# Tuning a minibinder against a Treponema Trp family transcriptional regulator

The starting design is a helical minibinder of 91 residues, modelled with its second and third helices against a Trp family transcriptional regulator from Treponema.

Target sequence: MENQIETERKTSFKEIIKILSEVDDVNFVENFFNCLLTPAEINDMATRWITVKEIEKGTPQREIAKKFHISLCKITRGSKVLKDPNSAFRKIFDDFEDYSEFKKRT

Starting design: GLKEKMEELRRRIKELAKKTKSPLRKELFKELLEVVNFYYDDPDITKERLREEYLEILKMFKDEHYDEIDEEMRYLIENEMIKLYEEIMNQ

The two are predicted to dock like this:
């Protein structure tokens, strides 16, 4: 019984991913998230992305936490993901031209 | 003051980490200690902000380990660690 429900949840998540991967319409994707998530959940999602961008720029953790009122745990989670060479976030900052400006200068 | 209570909180969490053999409990306590240590060095930390951060790490740990936590671990997160915090901070 619980395994069937968990399987249905995994299948449903894959359906969401497939739907979003097949659309080329920003307004549709925004509407989809607004249908699925509360305003607070959308705000949290945006805050996590802000954190990831600041980490990629090389902003010190204490500065990120103070400037954006972001918890340490969100900062450390973002850092772990960016250290994974196979993560989507690593690919975005490495391969997407529009996001190359976030890299810390050497 | 608040820094003295944070020192006691660290001490109590370190004791819990020594008593358990559970890797998941050890990881929770490690993450809690990291948060407390981070804000211990912040001269502007308030009791209210520390409470928010402490509760947030408990929630995020539960969410991140959603399919790993059992009933005992859930009770630890949702009850015991909150009670510990309140005992120390409301002295």
């Amino acid at each position: 019984m619980e395994n069937q429900i968990e399987t249905e949840r995994k299948t449903s998540f894959k359906e969401i991913i497939k739907i979003l991967s097949e659309v080329d319409d920003v307004n549709f994707v925004e509407n989809f998230f607004n249908c699925l998530l509360t305003p607070a959940e959308i705000n949290d999602m945006a805050t996590r992305w802000i954190t990831v961008k600041e980490i990629e720029k090389g902003t010190p953790q204490r500065e990120i936490a103070k400037k954006f009122h972001i918890s340490l745990c969100k900062i450390t989670r973002g850092s772990k993901v960016l250290k994974d060479p196979n993560s989507a976030f690593r690919k975005i900052f490495d391969d997407f031209e529009d996001y190359s400006e976030f890299k810390k200068r050497t | 003051g608040l820094k003295e209570k944070m020192e006691e909180l660290r001490r109590r969490i370190k004791e819990l980490a020594k008593k358990t053999k559970s890797p998941l409990r050890k990881e929770l306590f490690k993450e809690l200690l990291e948060v407390v240590n981070f804000y211990y060095d912040d001269p502007d930390i308030t009791k209210e902000r520390l409470r928010e951060e402490y509760l947030e790490i408990l929630k995020m740990f539960k969410d991140e380990h959603y399919d790993e936590i059992d009933e005992e671990m859930r009770y630890l997160i949702e009850n015991e660690m909150i009670k510990l915090y309140e005992e120390i901070m409301n002295q």

From the binder's second helix, F38 rests against target R62, A65 and L72 and makes a backbone hydrogen bond to R62, while D41 forms a salt bridge with that arginine. Along the binder's third helix, E53 lies against target S71, E56 pairs with target K74, I57 meets target C73, M60 covers target C73 and K74, and Y66 hydrogen-bonds to target R9.

All structures and binding outcomes here are computed predictions, not measurements. Each step changes the binder and is compared with the template, the best design so far.

## Step 1: Y to F at position 39, E to D at position 53

Q: Binder Y39 grazes target L72, and E53 lies against target S71. What do these changes mean for binding?

A: Reduced binding is predicted, and the variant has no reliable placement on the target. Losing the hydroxyl or shortening the acid could be responsible. The starting design remains the template.

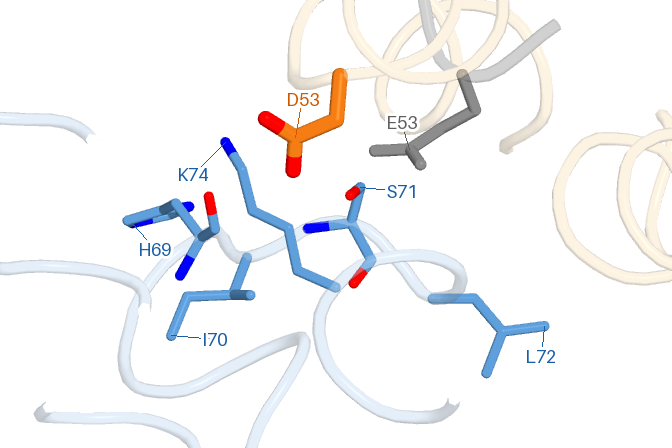
E to D at position 53, overlaid on the earlier design's pose near target S71, L72 and K74, with the old side chain gray, the new one orange and target residues blue. In every panel, a dashed line is a polar contact in that particular model; the text counts only contacts that most of the models share.

## Step 2: I to A at position 57, M to F at position 60

Q: Binder I57 contacts target C73, and M60 covers C73 and K74. Is this pair predicted to strengthen or weaken binding?

A: It is predicted to strengthen it, and the variant becomes the template. A57 only brushes C73, while F60 sits against target C73 and R77. A flat ring suits an arginine's face, and alanine may leave it room, but neither change can take the credit alone.

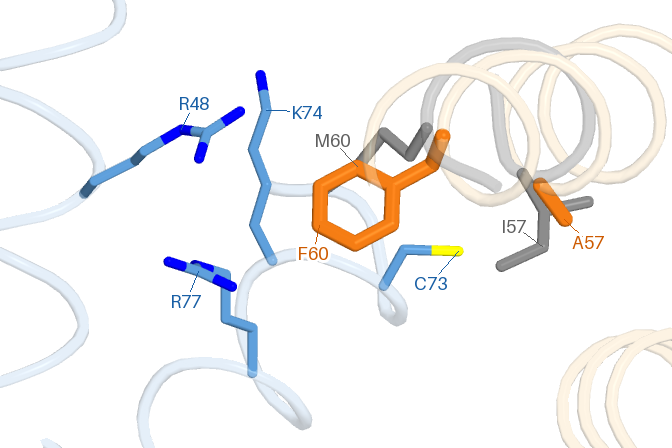
I to A at position 57 and M to F at position 60, with target R48, C73, K74 and R77.

## Step 3: F to Y at position 38, D to S at position 67

Q: In the template, F38 nestles among target Q61, R62, A65 and L72, while D67 has no lasting contact. How does this variant fare?

A: Predicted binding is impaired, so the template stays. Y38 keeps only L72, and S67 stays out of contact. Target R62 trades binder D41 for D42, and binder E53 gains a hydrogen bond to the target L72 backbone. The added hydroxyl probably fits poorly, though it is not tested alone.

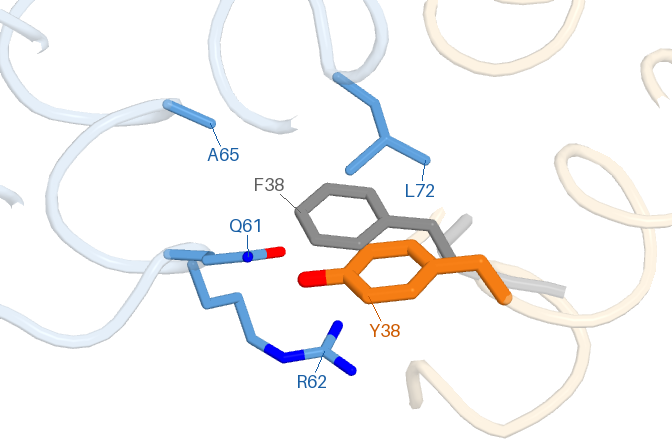
F to Y at position 38, with target Q61, R62, A65 and L72.

## Step 4: D to E at position 41, Y to F at position 66

Q: Binder D41 pairs with target R62, and Y66 has no steady partner in this template. What is the consequence for binding?

A: Predicted binding is essentially unaltered, and neither change is kept. E41 only skims R62, F66 finds no partner, and binder F60 adds contact with target K74. The salt bridge seems dispensable.

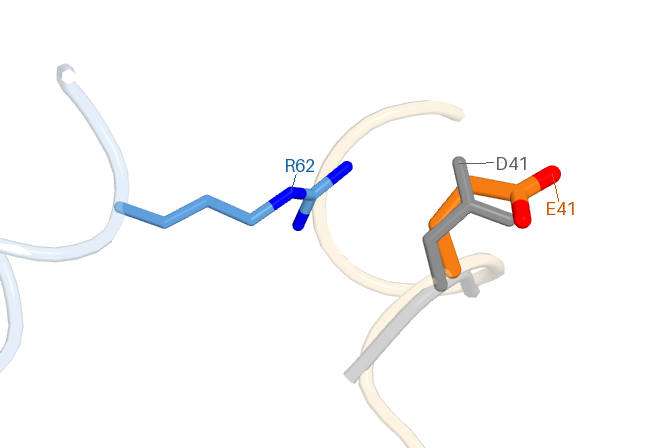
D to E at position 41, beside target R62.

## Step 5: F to H at position 61

Q: Binder F61 makes no steady target contact. Does histidine strengthen or weaken binding?

A: Neither; predicted binding stays about the same, and the template stands. H61 also stays clear of the target, which probably explains why a more polar ring matters little.

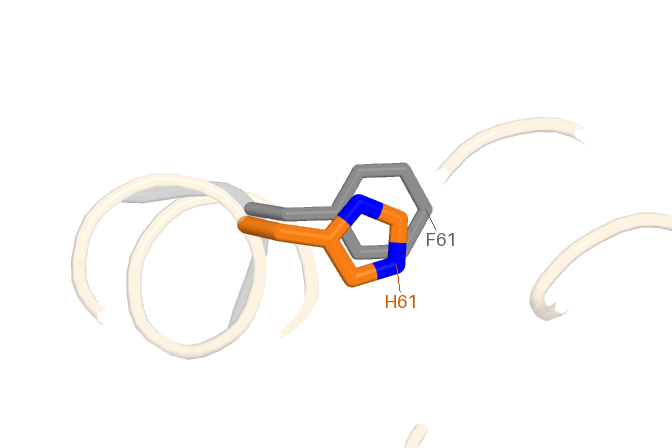
F to H at position 61, with no target residue close enough to show.

## Step 6: A to W at position 57

Q: Binder A57 lightly touches target C73. What is the outcome with tryptophan?

A: Binding is predicted to suffer, so alanine stays. W57 reaches target L72, C73 and T76, yet more contact does not mean a better fit. The bulky ring may crowd the center of the interface.

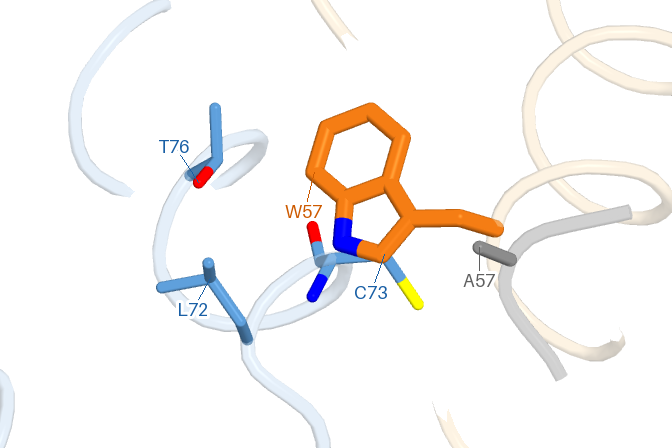
A to W at position 57, with target L72, C73 and T76.

## Step 7: E to D at position 34

Q: Binder E34 just brushes target L72. What does a shorter acid do to binding?

A: Predicted binding is about level, and the template is retained. D34 brushes L72 too, and an acid of either length presumably offers a leucine little.

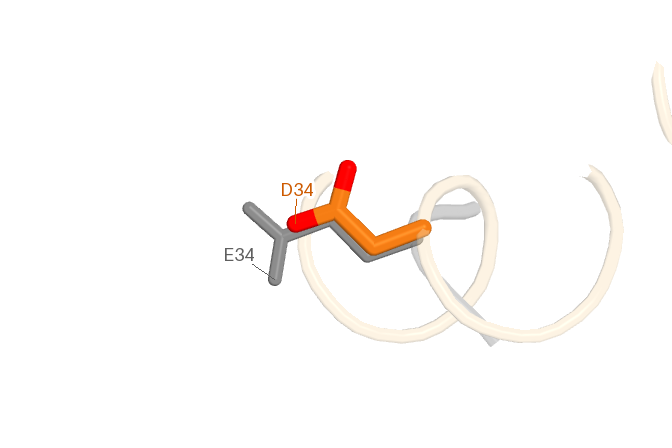
E to D at position 34, with no target residue near enough to draw.

## Step 8: D to P at position 41

Q: Binder D41 forms a salt bridge with target R62. Is proline predicted to strengthen or weaken binding?

A: Neither to any clear degree, so D41 stays. P41 hardly meets R62, while binder E53 gains a hydrogen bond to the target L72 backbone. Proline often disrupts helices, but may be tolerated because this one ends here.

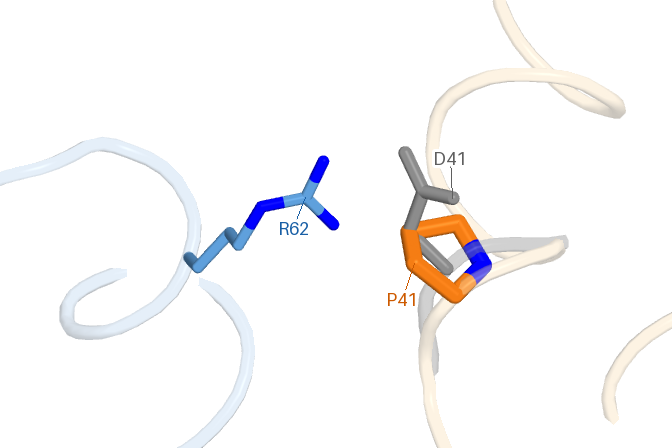
D to P at position 41, beside target R62.

## Step 9: F to I at position 60

Q: Binder F60 lies against target C73 and R77. How does isoleucine perform there?

A: Predicted binding is impaired, with no dependable pose, so F60 stays. Isoleucine is also hydrophobic, but it is shorter and branches next to the backbone, which may suit both the helix and this surface poorly.

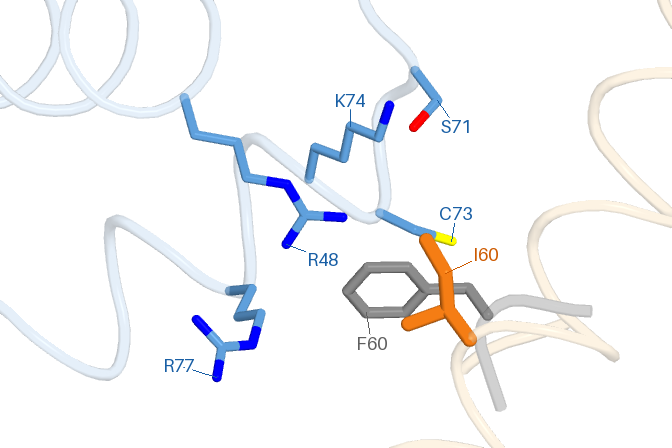
F to I at position 60, with target R48, S71, C73, K74 and R77.

## Step 10: V to A at position 35, E to Q at position 64

Q: Binder V35 grazes target L72 and C73, and E64 pairs with target R77. What follows for binding?

A: Little difference is predicted, and the template holds. A35 grazes only L72, and neutral Q64 loses the salt bridge. New hydrogen bonds may compensate, from binder Y39 to the target L72 backbone and from binder E53 to target S71, as may F60 meeting target K74.

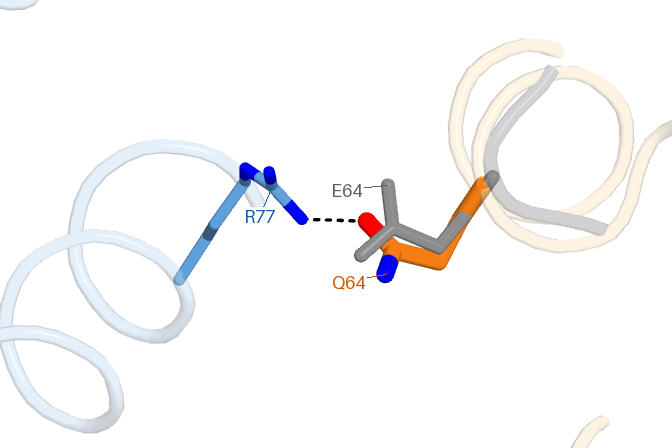
E to Q at position 64, beside target R77.

## Step 11: V to W at position 35, F to D at position 38

Q: Binder V35 skims target L72 and C73, and F38 fills the space among target Q61, R62, A65 and L72. Do these changes strengthen or weaken binding?

A: They are predicted to weaken it greatly and are dropped. No convincing complex emerges. Aspartate probably cannot replace the ring's nonpolar packing, and tryptophan may add crowding.

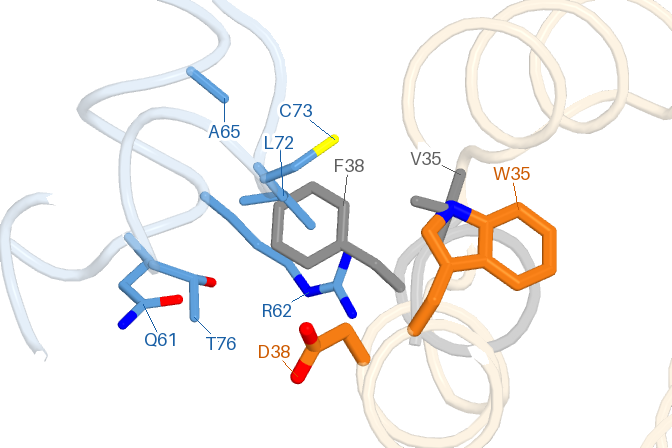
V to W at position 35 and F to D at position 38, with target Q61, R62, A65, L72, C73 and T76.

## Step 12: F to E at position 38, F to I at position 60

Q: Binder F38 occupies the patch around target A65 and L72, and F60 covers target C73 and R77. What is the outcome of replacing both?

A: Predicted binding is severely impaired, with no trustworthy pose, and the template stays. The drop exceeds that with I60 alone, suggesting that E38 does harm of its own, even with positive target R62 nearby.

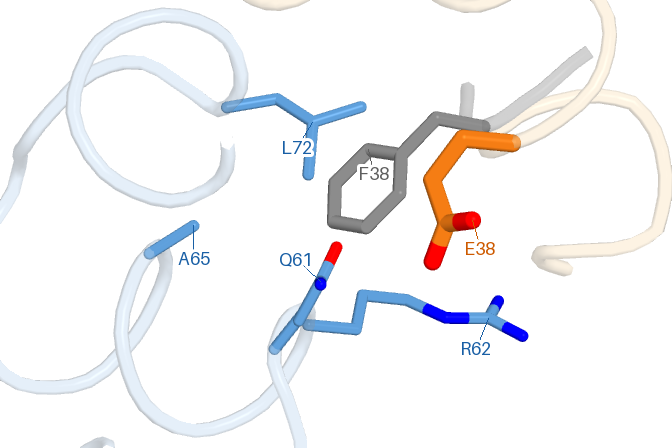
F to E at position 38, with target Q61, R62, A65 and L72.

## Step 13: K to R at position 3, R to M at position 10

Q: Binder K3 and R10, in the first helix, have no steady target partners. What do these changes mean for binding?

A: Predicted binding is nearly unaltered, and neither is kept. Binder F60 picks up target K74, but both new residues remain off the interface, where they likely have little influence.

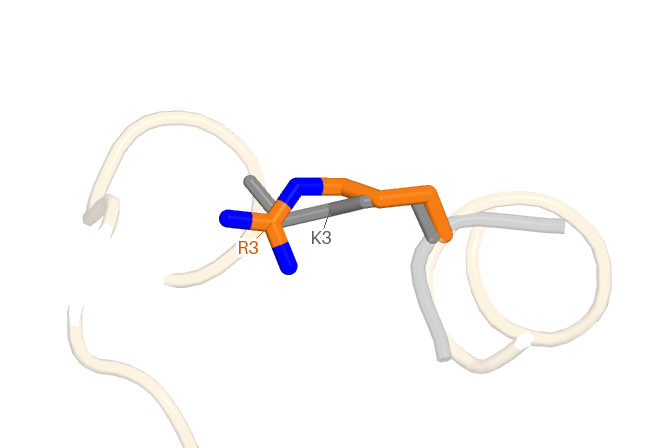
K to R at position 3, with no target residue within drawing range.

## Step 14: F to V at position 60

Q: Binder F60 rests on target C73 and R77. Is valine predicted to strengthen or weaken binding?

A: It is predicted to weaken it, and F60 is retained. The variant's placement is uncertain. As with isoleucine, a short, branched side chain probably lacks the reach this site needs.

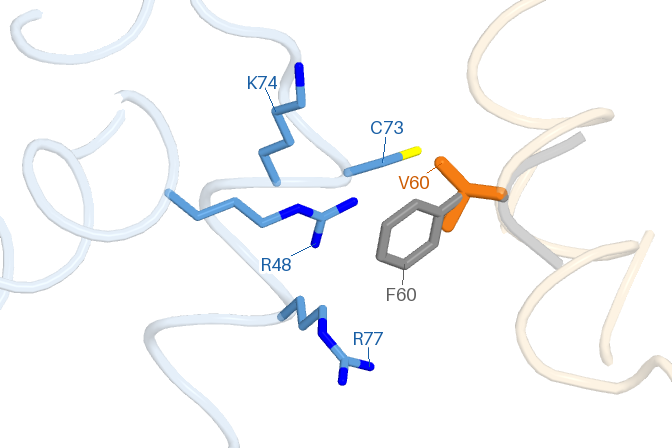
F to V at position 60, with target R48, C73, K74 and R77.

## Step 15: E to L at position 34, F to D at position 38

Q: Binder E34 borders target L72, and F38 sits among target Q61, R62, A65 and L72. How does this pair fare?

A: Predicted binding falls sharply, without a credible pose, so the template stands. L34 is not tested alone, but every variant with an acid at 38 does this poorly, which points to the lost ring.

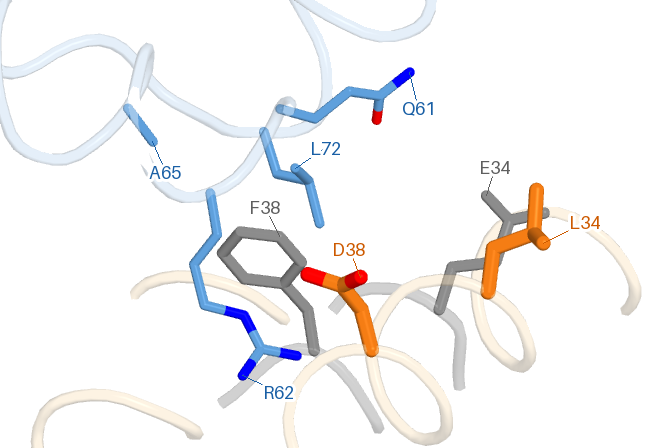
E to L at position 34 and F to D at position 38, with target Q61, R62, A65 and L72.

## Step 16: D to E at position 41, F to E at position 60

Q: Binder D41 pairs with target R62, and F60 contacts target C73 and R77. What is the consequence of two glutamates?

A: Predicted binding is roughly unaltered, and the template stays. E41 only grazes R62, but E60 keeps C73 and forms salt bridges with target R48 and K74. In these positive surroundings, a long acid can apparently stand in for the ring.

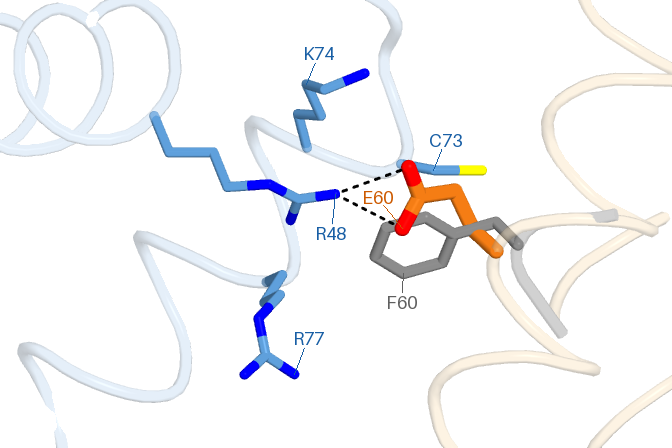
F to E at position 60, with target R48, C73, K74 and R77.

## Step 17: V to L at position 35, E to D at position 64

Q: Binder V35 brushes target L72 and C73, and E64 pairs with target R77. Do these changes strengthen or weaken binding?

A: Neither; predicted binding is much the same, so they are not adopted. L35 brushes L72, D64 preserves the salt bridge, and binder F60 adds target R48 and K74. Both changes conserve the chemistry, which may explain the tolerance.

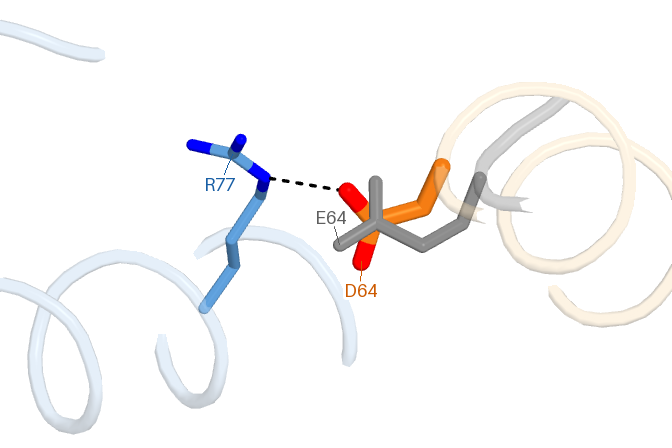
E to D at position 64, beside target R77.

## Step 18: Y to W at position 39

Q: Binder Y39 makes only glancing contact with target L72. What is the outcome with tryptophan?

A: Predicted binding improves greatly, and this variant becomes the template. W39 lies against target A65 and K66, where its broad ring probably covers the methyl group and the lysine's carbon chain. Binder D42 now packs against and pairs with K66, and binder R49 hydrogen-bonds to the A65 backbone, while D41 loses its salt bridge to target R62.

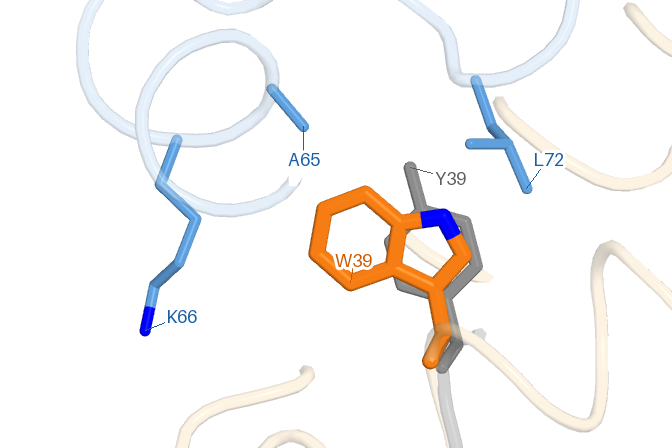
Y to W at position 39, with target A65, K66 and L72.

## Step 19: D to Y at position 41

Q: Binder D41 now only skims target R62. What does tyrosine mean for binding?

A: Predicted binding is practically unaltered, and the template stays. Y41 also just skims R62, so the ring seems to find little to cover.

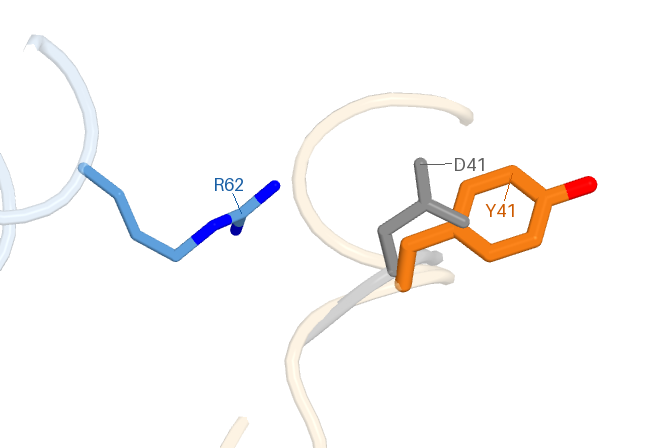
D to Y at position 41, beside target R62.

## The resulting design

The best design carries Y to W at position 39, I to A at position 57 and M to F at position 60. Its modelled interface is confident, and its predicted binding is far better than the start's.

Final sequence: GLKEKMEELRRRIKELAKKTKSPLRKELFKELLEVVNFWYDDPDITKERLREEYLEALKFFKDEHYDEIDEEMRYLIENEMIKLYEEIMNQ

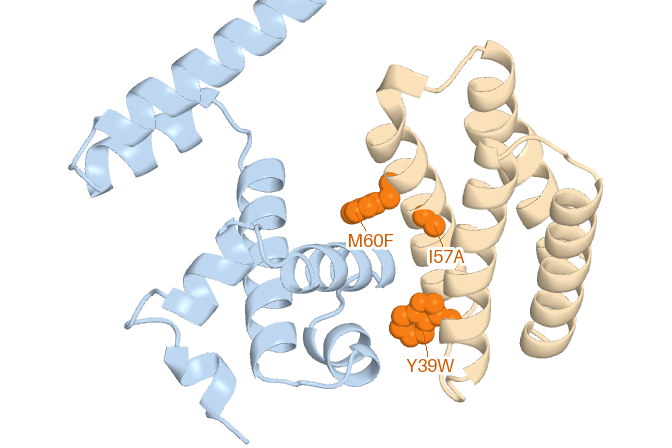
The whole final complex, with the target pale blue, the binder pale orange and side chains that differ from the start as orange spheres.

## What this target wants from a binder

The predictions favor aromatic side chains at three binder positions. F38 sits among target Q61, R62, A65 and L72, and W39 extends that cover across A65 and K66. F60 meets target R48, C73, K74 and R77, with a small alanine nearby at 57. Glutamate appears a workable alternative at 60.

Polar contacts surround these rings in the model, though most are not tested individually. Binder D42 and D44 pair with target K66, E56 with K74, and E64 with R77. Binder R49 hydrogen-bonds to the backbone of target A65 and I70, E52 to H69, and E53 to the L72 backbone. Position 41 tolerates varied side chains, and the changes tried away from the interface offer no predicted gain.

The predictions argue against tryptophan at 57, short branched residues at 60 and acids at 38. Tyrosine at 38, and F39 together with D53, also look unfavorable, though each is seen only in a paired change.